# Fitting an antibody to a mixed polar and hydrophobic site

How can a binder cover hydrophobic side chains without stranding the charges beside them? This site, on a nuclear transport factor 2 family protein from uncultured Tateyamaria sp., posed that problem. A helix displayed two phenylalanines and a valine between an aspartate and an arginine, and a neighbouring loop offered prolines and histidines. Burying nonpolar surface is generally favorable, but polar groups that lose water need new partners.

Target sequence: MWRGLPFKLAHCMTLELQPIFDAWGEPDAATRAALVTPALSENFYYADPHAPHPYQGVSAFLDFLTVFAERVPDAAAKIVATSRHNTHARVTLDLTRDGAPMARVQYFIDHDINGKLTRMVGFMGTEDTA

Starting antibody Fv: VH: EVQLVQSGAEVKKPGASVKVSCKASGYTFTNINMHWVRQAPGQGLEWIGYINPHDGYTTYARKFQGRVTMTADTSTSTVYMELSSLRSEDTAVYYCARSLDIILNALAYWGQGTLVTVSS VL: DVQVTQSPSSLSASVGDRVTITCRSSQSLSQYTIFKNLSWYLHKPGKAPQLLIYEASNRASGVPDRFSGSGSGTDFTLTISSLQPEDFATYYCQQDLQGTLTFGQGTKVEIK

Predicted starting complex, target first:
């Protein structure tokens, strides 16, 4: 399978994840949409503990990002680790506000053969066991 | 100005169902959650559940699971709550309430309330 | 389910008094999100509840600055710095963590 794909396509899929997470800190709505829409499948599924329930579709995800940007101005999300196999990825990011640490989050990501994201499920990385 | 206007008072017998409506105006009827909360005489506020009118997603408090159904009609900007198998302890004022935004379920806007009386 | 417990259940106070109401959550509200998912409401007989405080410390639009909220983790407070005649009511805290909401039992503030 991997040997059957162009190396450039596989490498491009790895390189394109940070632009999606740049949207989390972007205050301009049109720029946020431009950052994420080309990378997302039409039926993109998003679930995150910061959202009250899971979303289906790019439009719902963009609405969430708009309200998040209002609630957490000057947020930034930076990938600190990525693990991939097949069409799956686990991404660890640091969320900051004005450069100060706010949270560490993990996302479990699925993508299609063309590299478009189909599913992203987030978890807080700072939870304690009971 | 956000306004939530509820249907009028209902009197029901035990075992019946009641369907209360909540018509929204003053904002785009979108993916902001609409909640139902009740207060029985002499009791505190009790959350029943919410519906997201955009995608139809519902969640209900465990106590009401199996007895409550929430629906939305986007063409009329109206949310409905139906409570079945009514008992005398379901006598309460029922409120619809809209979340502050799509992230926070702080209940920023409230309907006027609907008295549902379940006579023994 | 996350439970919230208020204290006291009732209190008597005079106009001008400082009033403090506490709310304790059965789980830390910072465990799953960066938001403090705790709100406070005022409820008078015959009227709909009114949101006072959201995210633990933010006053809702139009709420007088004598109302303030504080706290984090499991312990939260609502303070009325100088009680006014219109403040005699029942107050509720509410959490909205993990897709469900629960209200505290309420605190009735009565005139002395």
């Amino acid at each position: 399978m991997w040997r059957g794909l162009p190396f450039k396509l596989a490498h491009c899929m790895t390189l394109e994840l940070q632009p999606i997470f740049d949207a989390w800190g972007e205050p301009d709505a049109a720029t946020r949409a431009a950052l994420v829409t080309p990378a997302l499948s039409e039926n993109f599924y998003y679930a995150d503990p910061h959202a009250p329930h899971p979303y289906q579709g790019v439009s719902a995800f963009l609405d969430f990002l708009t309200v998040f940007a209002e609630r957490v101005p000057d947020a930034a999300a930076k990938i600190v680790a990525t693990s991939r196999h097949n069409t799956h990825a686990r991404v660890t990011l640091d969320l900051t506000r004005d450069g100060a640490p706010m949270a560490r989050v993990q996302y479990f990501i699925d993508h299609d053969i063309n590299g478009k994201l189909t599913r992203m499920v987030g978890f807080m990385g700072t939870e304690d066991t009971a | 100005e956000v306004q939530l206007v509820q249907s009028g008072a209902e009197v029901k017998k035990p075992g019946a169902s009641v369907k209360v409506s909540c018509k929204a105006s003053g904002y785009t009827f979108t993916n902001i959650n609409m909640h139902w909360v009740r207060q029985a005489p002499g009791q505190g506020l009790e959350w029943i559940g919410y519906i997201n009118p955009h995608d139809g997603y519902t969640t209900y408090a465990r106590k009401f699971q199996g007895r409550v159904t929430m629906t939305a009609d986007t063409s009329t900007s109206t949310v409905y709550m139906e409570l079945s198998s009514l008992r005398s302890e379901d006598t309460a004022v029922y409120y619809c309430a809209r979340s502050l935004d799509i992230i926070l379920n702080a209940l920023a806007y409230w309907g006027q309330g609907t008295l549902v009386t379940v006579s023994s | 389910d996350v439970q919230v417990t208020q204290s006291p259940s009732s209190l008597s106070a005079s106009v001008g008094d400082r009033v403090t109401i506490t709310c304790r959550s059965s789980q830390s509200l910072s465990q799953y999100t960066i938001f403090k998912n705790l709100s406070w409401y005022l409820h008078k007989p015959g009227k709909a509840p009114q949101l006072l405080i959201y995210e633990a410390s933010n006053r809702a639009s139009g709420v007088p600055d004598r109302f303030s909220g504080s706290g984090s983790g499991t312990d939260f407070t609502l303070t009325i710095s100088s009680l006014q005649p219109e403040d005699f009511a029942t107050y509720y805290c509410q959490q909205d963590l993990q897709g469900t909401l629960t209200f505290g039992q309420g605190t009735k503030v009565e005139i002395k």

All structures and outcomes here were model predictions, not experimental findings. Binder residues are marked heavy or light and numbered sequentially along each chain. Each step changed the parent, meaning the best design so far.

## Step 1

Heavy Y57L and L104E replaced residues resting on target H53 and R71, respectively, while light Y32W replaced one grazing target P49, H50 and M124. Computed binding went down. Heavy L57 had no steady contact, heavy E104 hardly reached target R71, and heavy Y50 lost its hydrogen bond to target H53. Thinner packing probably contributed.

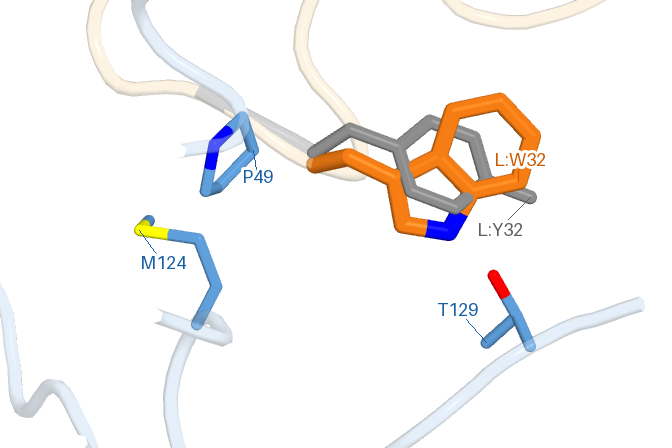
Light Y32W near target P49 and M124, with the old side chain gray, the new one orange and target residues blue. These views use one predicted model apiece and draw its polar contacts as dashes; some don't hold up in repeat predictions, and the text doesn't count them.

## Step 2

Heavy Y57K removed the ring against target H53, and light F35T the ring against target H50, F68, R71 and V72. The predicted loss was large, and no reliable pose emerged. Threonine plausibly could not cover a phenylalanine's footprint, though neither change was isolated.

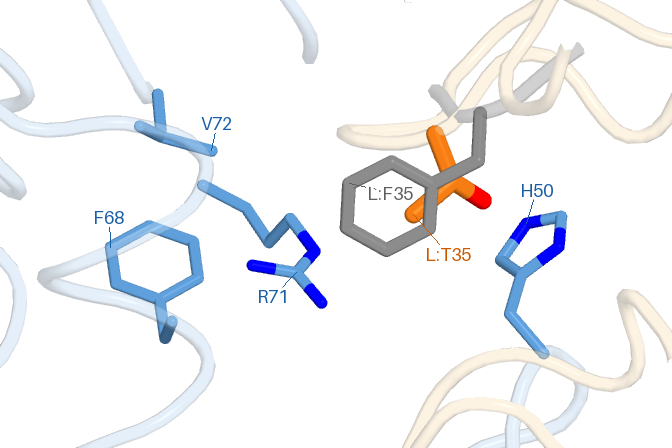
Light F35T with target H50, F68, R71 and V72.

## Step 3

Heavy F29S and T30K changed two residues without steady target contacts. The design ranked higher and became the parent. Both new residues brushed target D63, heavy I102 gained packing against target F64, and light T33 loosened from target P49 and H50. The benefit may have been indirect, through a shift in how the binder sat.

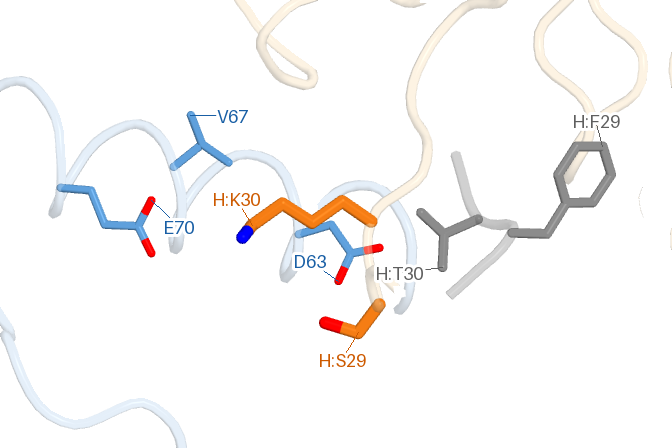
Heavy F29S and T30K near target D63, V67 and E70, with the old binder laid onto the new pose.

## Step 4

Heavy N31S shortened a hydrogen-bond partner of target D63, and heavy I103P replaced a CDR-H3 residue lying on target F64, V67 and F68. The pair was predicted to weaken binding greatly, leaving the pose uncertain. Proline may have distorted the loop while covering less hydrophobic surface.

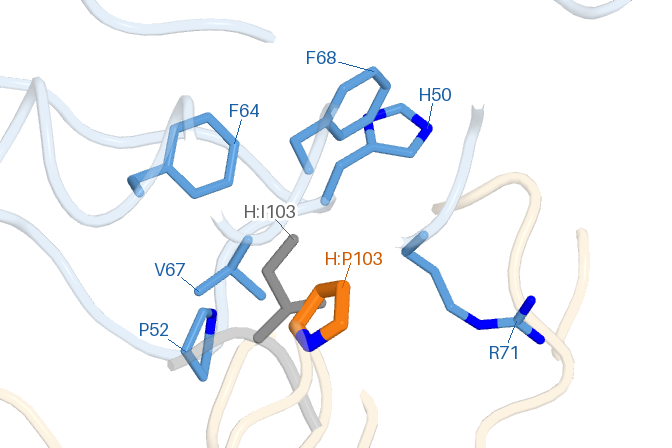
Heavy I103P with target F64, V67 and F68.

## Step 5

Heavy N31S returned with heavy D101I and light I34L. Heavy N31 had bonded to target D63, and heavy D101 had touched target V67 and formed a salt bridge with R71. Light I34 had contacted target H50, F68 and M102. This design ranked far lower and could not be placed confidently. Disturbing the partners of both helix charges was a likely cost.

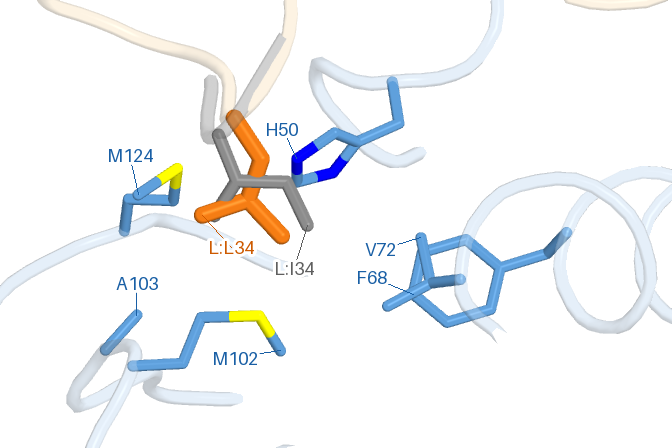
Light I34L with target H50, F68 and M102.

## Step 6

Heavy K30H replaced a residue skimming target D63, and light Y32W one skimming target P49 and M124. Computed binding held about level, so the parent stayed. The histidine made no steady contact, and the tryptophan kept the same faint ones. This tolerance suggested that the heavy changes had caused the loss in step 1.

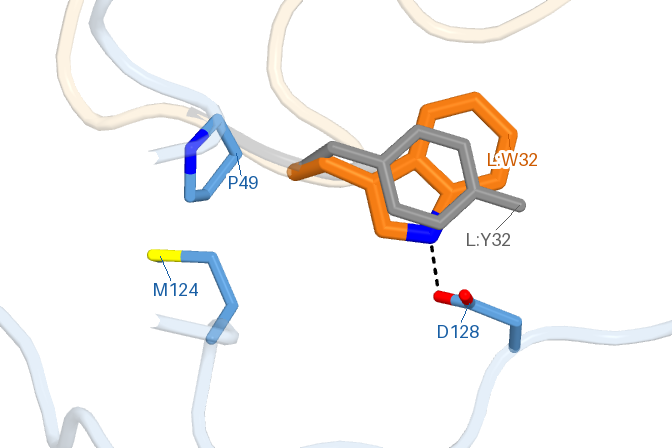
Light Y32W with target P49, M124 and D128.

## Step 7

Heavy K30T removed the lysine near target D63, and heavy L104G the side chain against target R71. A predicted loss followed. Threonine lacked steady contact, glycine scarcely met the arginine, and heavy Y50 and D55 lost interactions with target H53. Glycine may have made CDR-H3 too flexible.

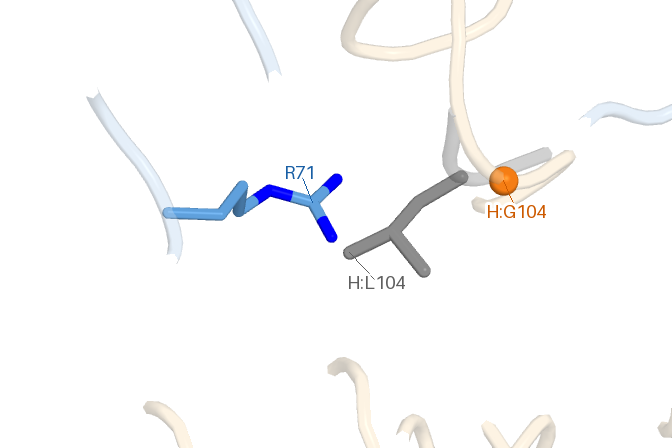
Heavy L104G beside target R71.

## Step 8

Heavy K30R, heavy L100W and light T33L changed residues with only glancing contacts: the first to target D63, the second to R71, the third to P49, H50 and M124. Computed binding fell steeply. The arginine formed a salt bridge with target E70 and the leucine packed against target P49 and M124, but the tryptophan found no steady partner. Heavy L104 lost its packing on target R71, and light F35 on target F68, perhaps outweighing the additions.

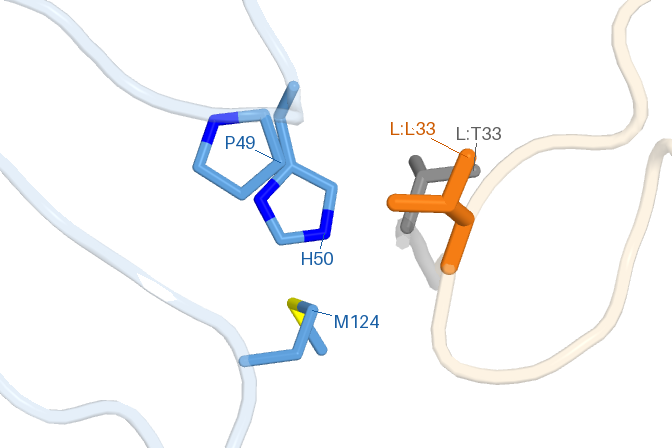
Light T33L with target P49, H50 and M124.

## Step 9

Heavy N105Q lengthened a residue just reaching target P52, and light T33P replaced one brushing target P49, H50 and M124. The pair was predicted to strengthen binding and was carried forward. Glutamine packed against target P52, proline grazed target M102, and light Y32 settled onto target M124. Longer reach and a stiffer CDR-L1 could each have helped.

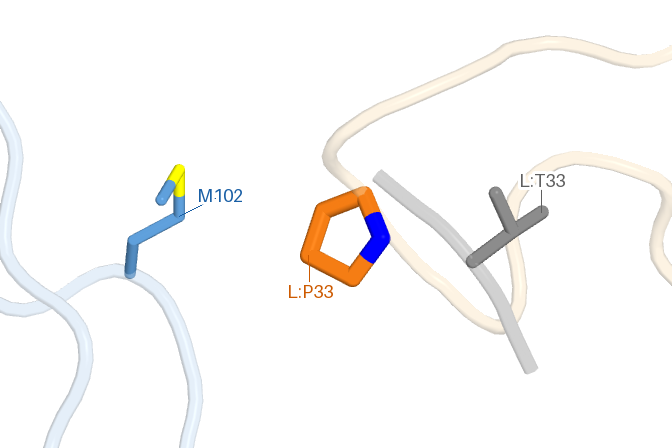
Light T33P near target M102, with the old binder laid onto the new pose.

## Step 10

Heavy I102P changed a residue against target Y55, D63 and V67. Heavy Q105S shortened the partner of target P52, and light Q98L replaced a residue skirting target P49 and P52. The design ranked lower. Proline and leucine kept their predecessors' contacts, but serine hardly reached target P52. Heavy I103 also lost packing on target F68, and light F35 on target V72, suggesting a poorer hydrophobic fit.

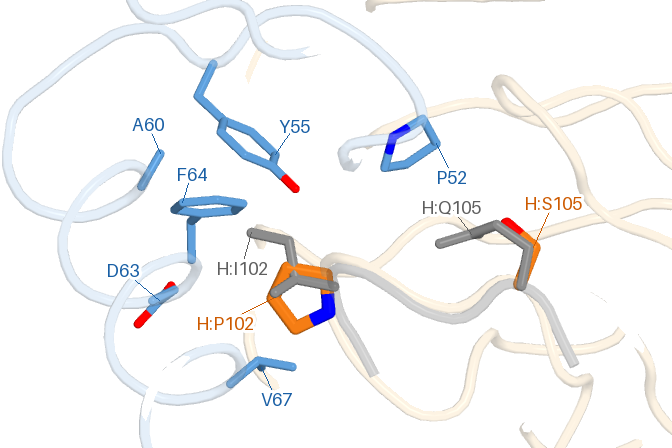
Heavy I102P and Q105S with target P52, Y55, D63 and V67.

## Step 11

Heavy I103F enlarged the residue on target F64, V67 and F68, while heavy Q105D put a charge on the one against target P52. The result was a large predicted loss. Both kept their contacts and the ring added target H50, but heavy Y50 and D55 lost hydrogen bonds to target H53 as heavy N52 gained one. Crowding or an acid shielded from water might have been responsible.

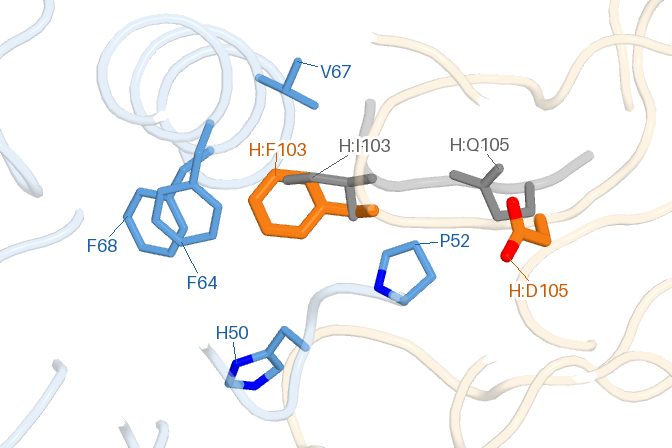
Heavy I103F and Q105D with target H50, P52, F64, V67 and F68.

## Step 12

Heavy I103Y changed that same helix-facing isoleucine. Light Y32K replaced a ring on target P49 and M124, and light I34R a side chain on target H50, F68 and M102. Computed binding dropped sharply, with no dependable pose. All three brought polar groups to largely nonpolar contacts, probably at a cost in desolvation.

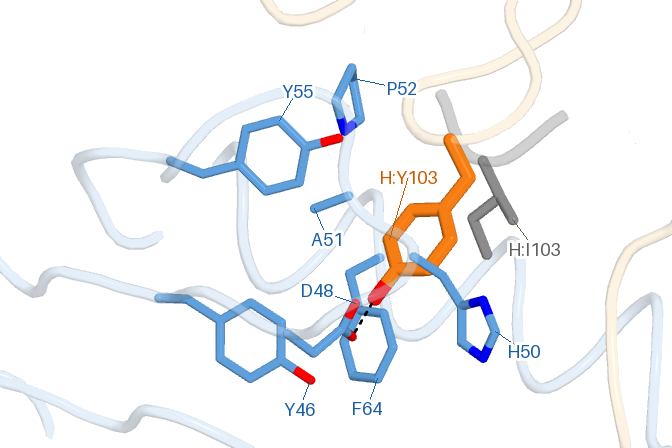
Heavy I103Y with target H50, P52, Y55 and F64.

## Step 13

Heavy D55T replaced a hydrogen-bond partner of target H53, and light Q98V a residue loosely touching target P49 and P52. The changes were predicted to weaken binding. Neither new residue held a steady contact, making the missing hydrogen bond a possible cause.

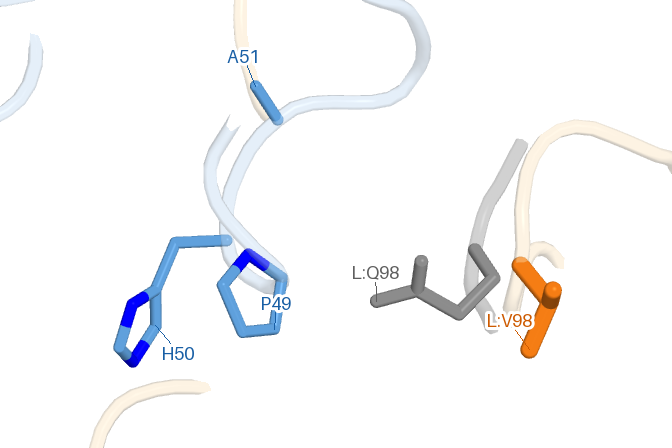
Light Q98V with target P49, H50 and A51.

## Step 14

Heavy Y57R replaced the ring on target H53 and P54, and heavy L104N the leucine on target R71. The design ranked about level and was not kept. Arginine preserved the packing, while asparagine made only faint contact. New hydrogen bonds from heavy S29, N33 and H54 may have offset those lost by heavy Y50 and D55.

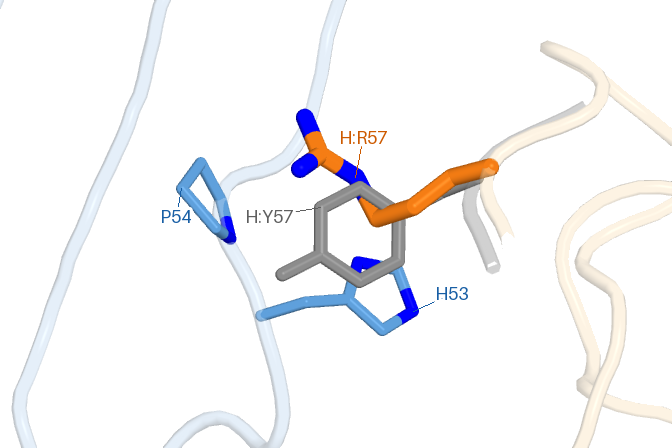
Heavy Y57R with target H53 and P54.

## Step 15

Heavy N52D changed a residue against target H53, heavy I102M one against target Y55, D63 and V67, and light I34F one against target H50, F68 and M102. Computed binding went up, giving a new parent.

Aspartate hydrogen-bonded to target H53, while heavy Y50 and D55 stopped doing so. Methionine lay on target Y55, D63 and F64. Phenylalanine kept target H50 and F68 and extended to V72, A75, L95 and R97. Fuller hydrophobic coverage and a charged partner for histidine were both plausible reasons, but their contributions could not be separated.

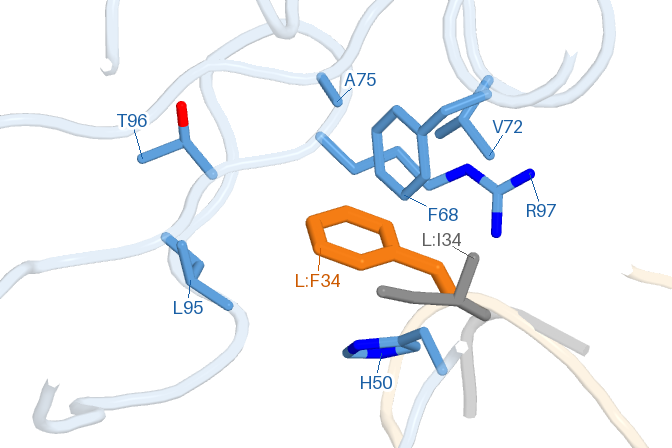
Light I34F with target H50, F68, V72, A75, L95 and R97.

## Step 16

Heavy M102I and light F34I reverted the two hydrophobic residues just described, and heavy L104E replaced the leucine against target R71. The design ranked lower. Heavy I102 packed on target D63 and V67, and light I34 fell short of target A75, L95 and R97. Glutamate again only grazed the arginine despite their opposite charges. Reduced nonpolar coverage was the likely cost.

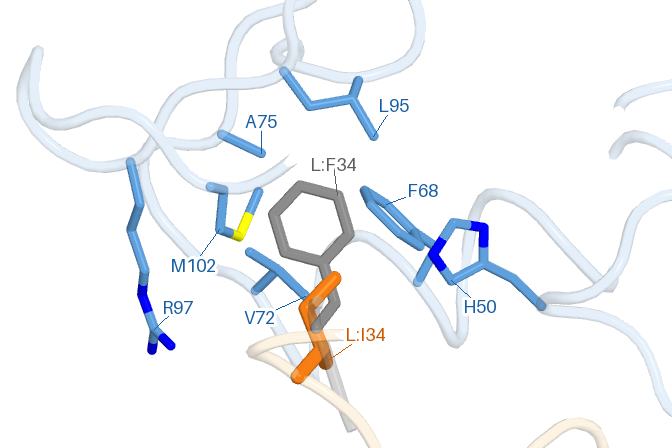
Light F34I with target F68, V72, A75, L95 and R97.

## Step 17

Heavy N31F and D101W replaced the polar partners of target D63 and R71, and light Y32Q the ring on target P49 and M124. A large predicted loss resulted, and the pose was unresolved. As in step 5, the helix charges may have been left without suitable partners.

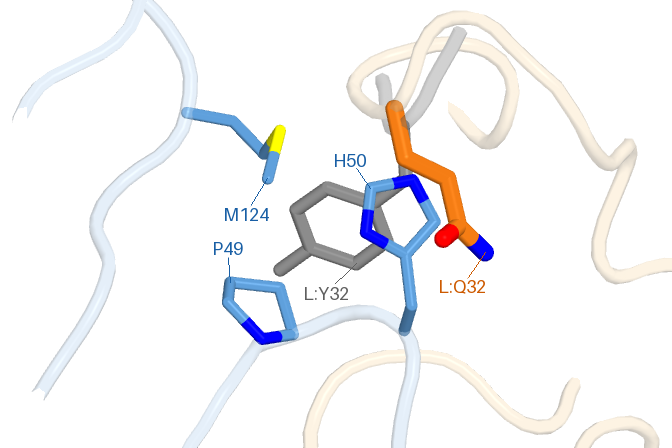
Light Y32Q with target P49, H50 and M124.

## What the predictions favored

The best design came from step 15 and ranked far higher than the start, with a confidently predicted interface. It carried heavy F29S, T30K, N52D, I102M and N105Q, plus light T33P and I34F.

Final sequence: VH: EVQLVQSGAEVKKPGASVKVSCKASGYTSKNINMHWVRQAPGQGLEWIGYIDPHDGYTTYARKFQGRVTMTADTSTSTVYMELSSLRSEDTAVYYCARSLDMILQALAYWGQGTLVTVSS VL: DVQVTQSPSSLSASVGDRVTITCRSSQSLSQYPFFKNLSWYLHKPGKAPQLLIYEASNRASGVPDRFSGSGSGTDFTLTISSLQPEDFATYYCQQDLQGTLTFGQGTKVEIK

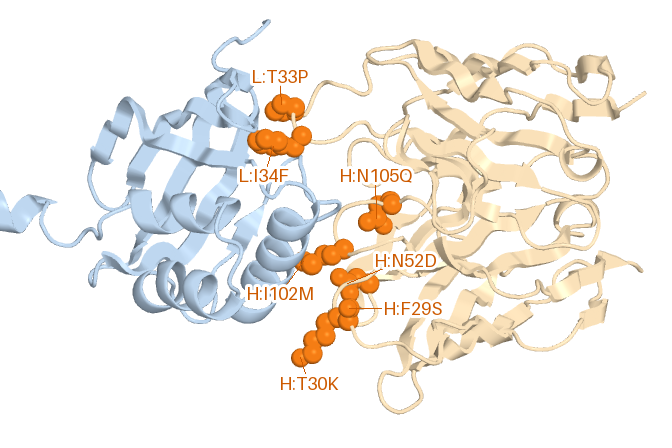
The final complex, with the target pale blue, the binder pale orange and side chains that differ from the start as orange spheres.

The predictions favored a hydrophobic centre: methionine and isoleucine at heavy 102 and 103 against the target helix, and phenylalanines at light 34 and 35 over target H50, F68 and V72. Around it, they favored matched polar partners, with heavy N31 for target D63, heavy D101 for target R71 and heavy D52 for target H53. Heavy Y50, Y57 and Q105 covered the target loop, heavy L104 lay against target R71, and light Y32 and P33 met target M124.

Designs fared worst when they put proline or an aromatic ring at heavy 103, a hydrophobic residue at heavy 31 or 101, or a polar one at light 34 or 35. Because changes always came in groups, these warnings remained inferences. Overall, the predictions favored widening the nonpolar contact while keeping partners for the charges beside it.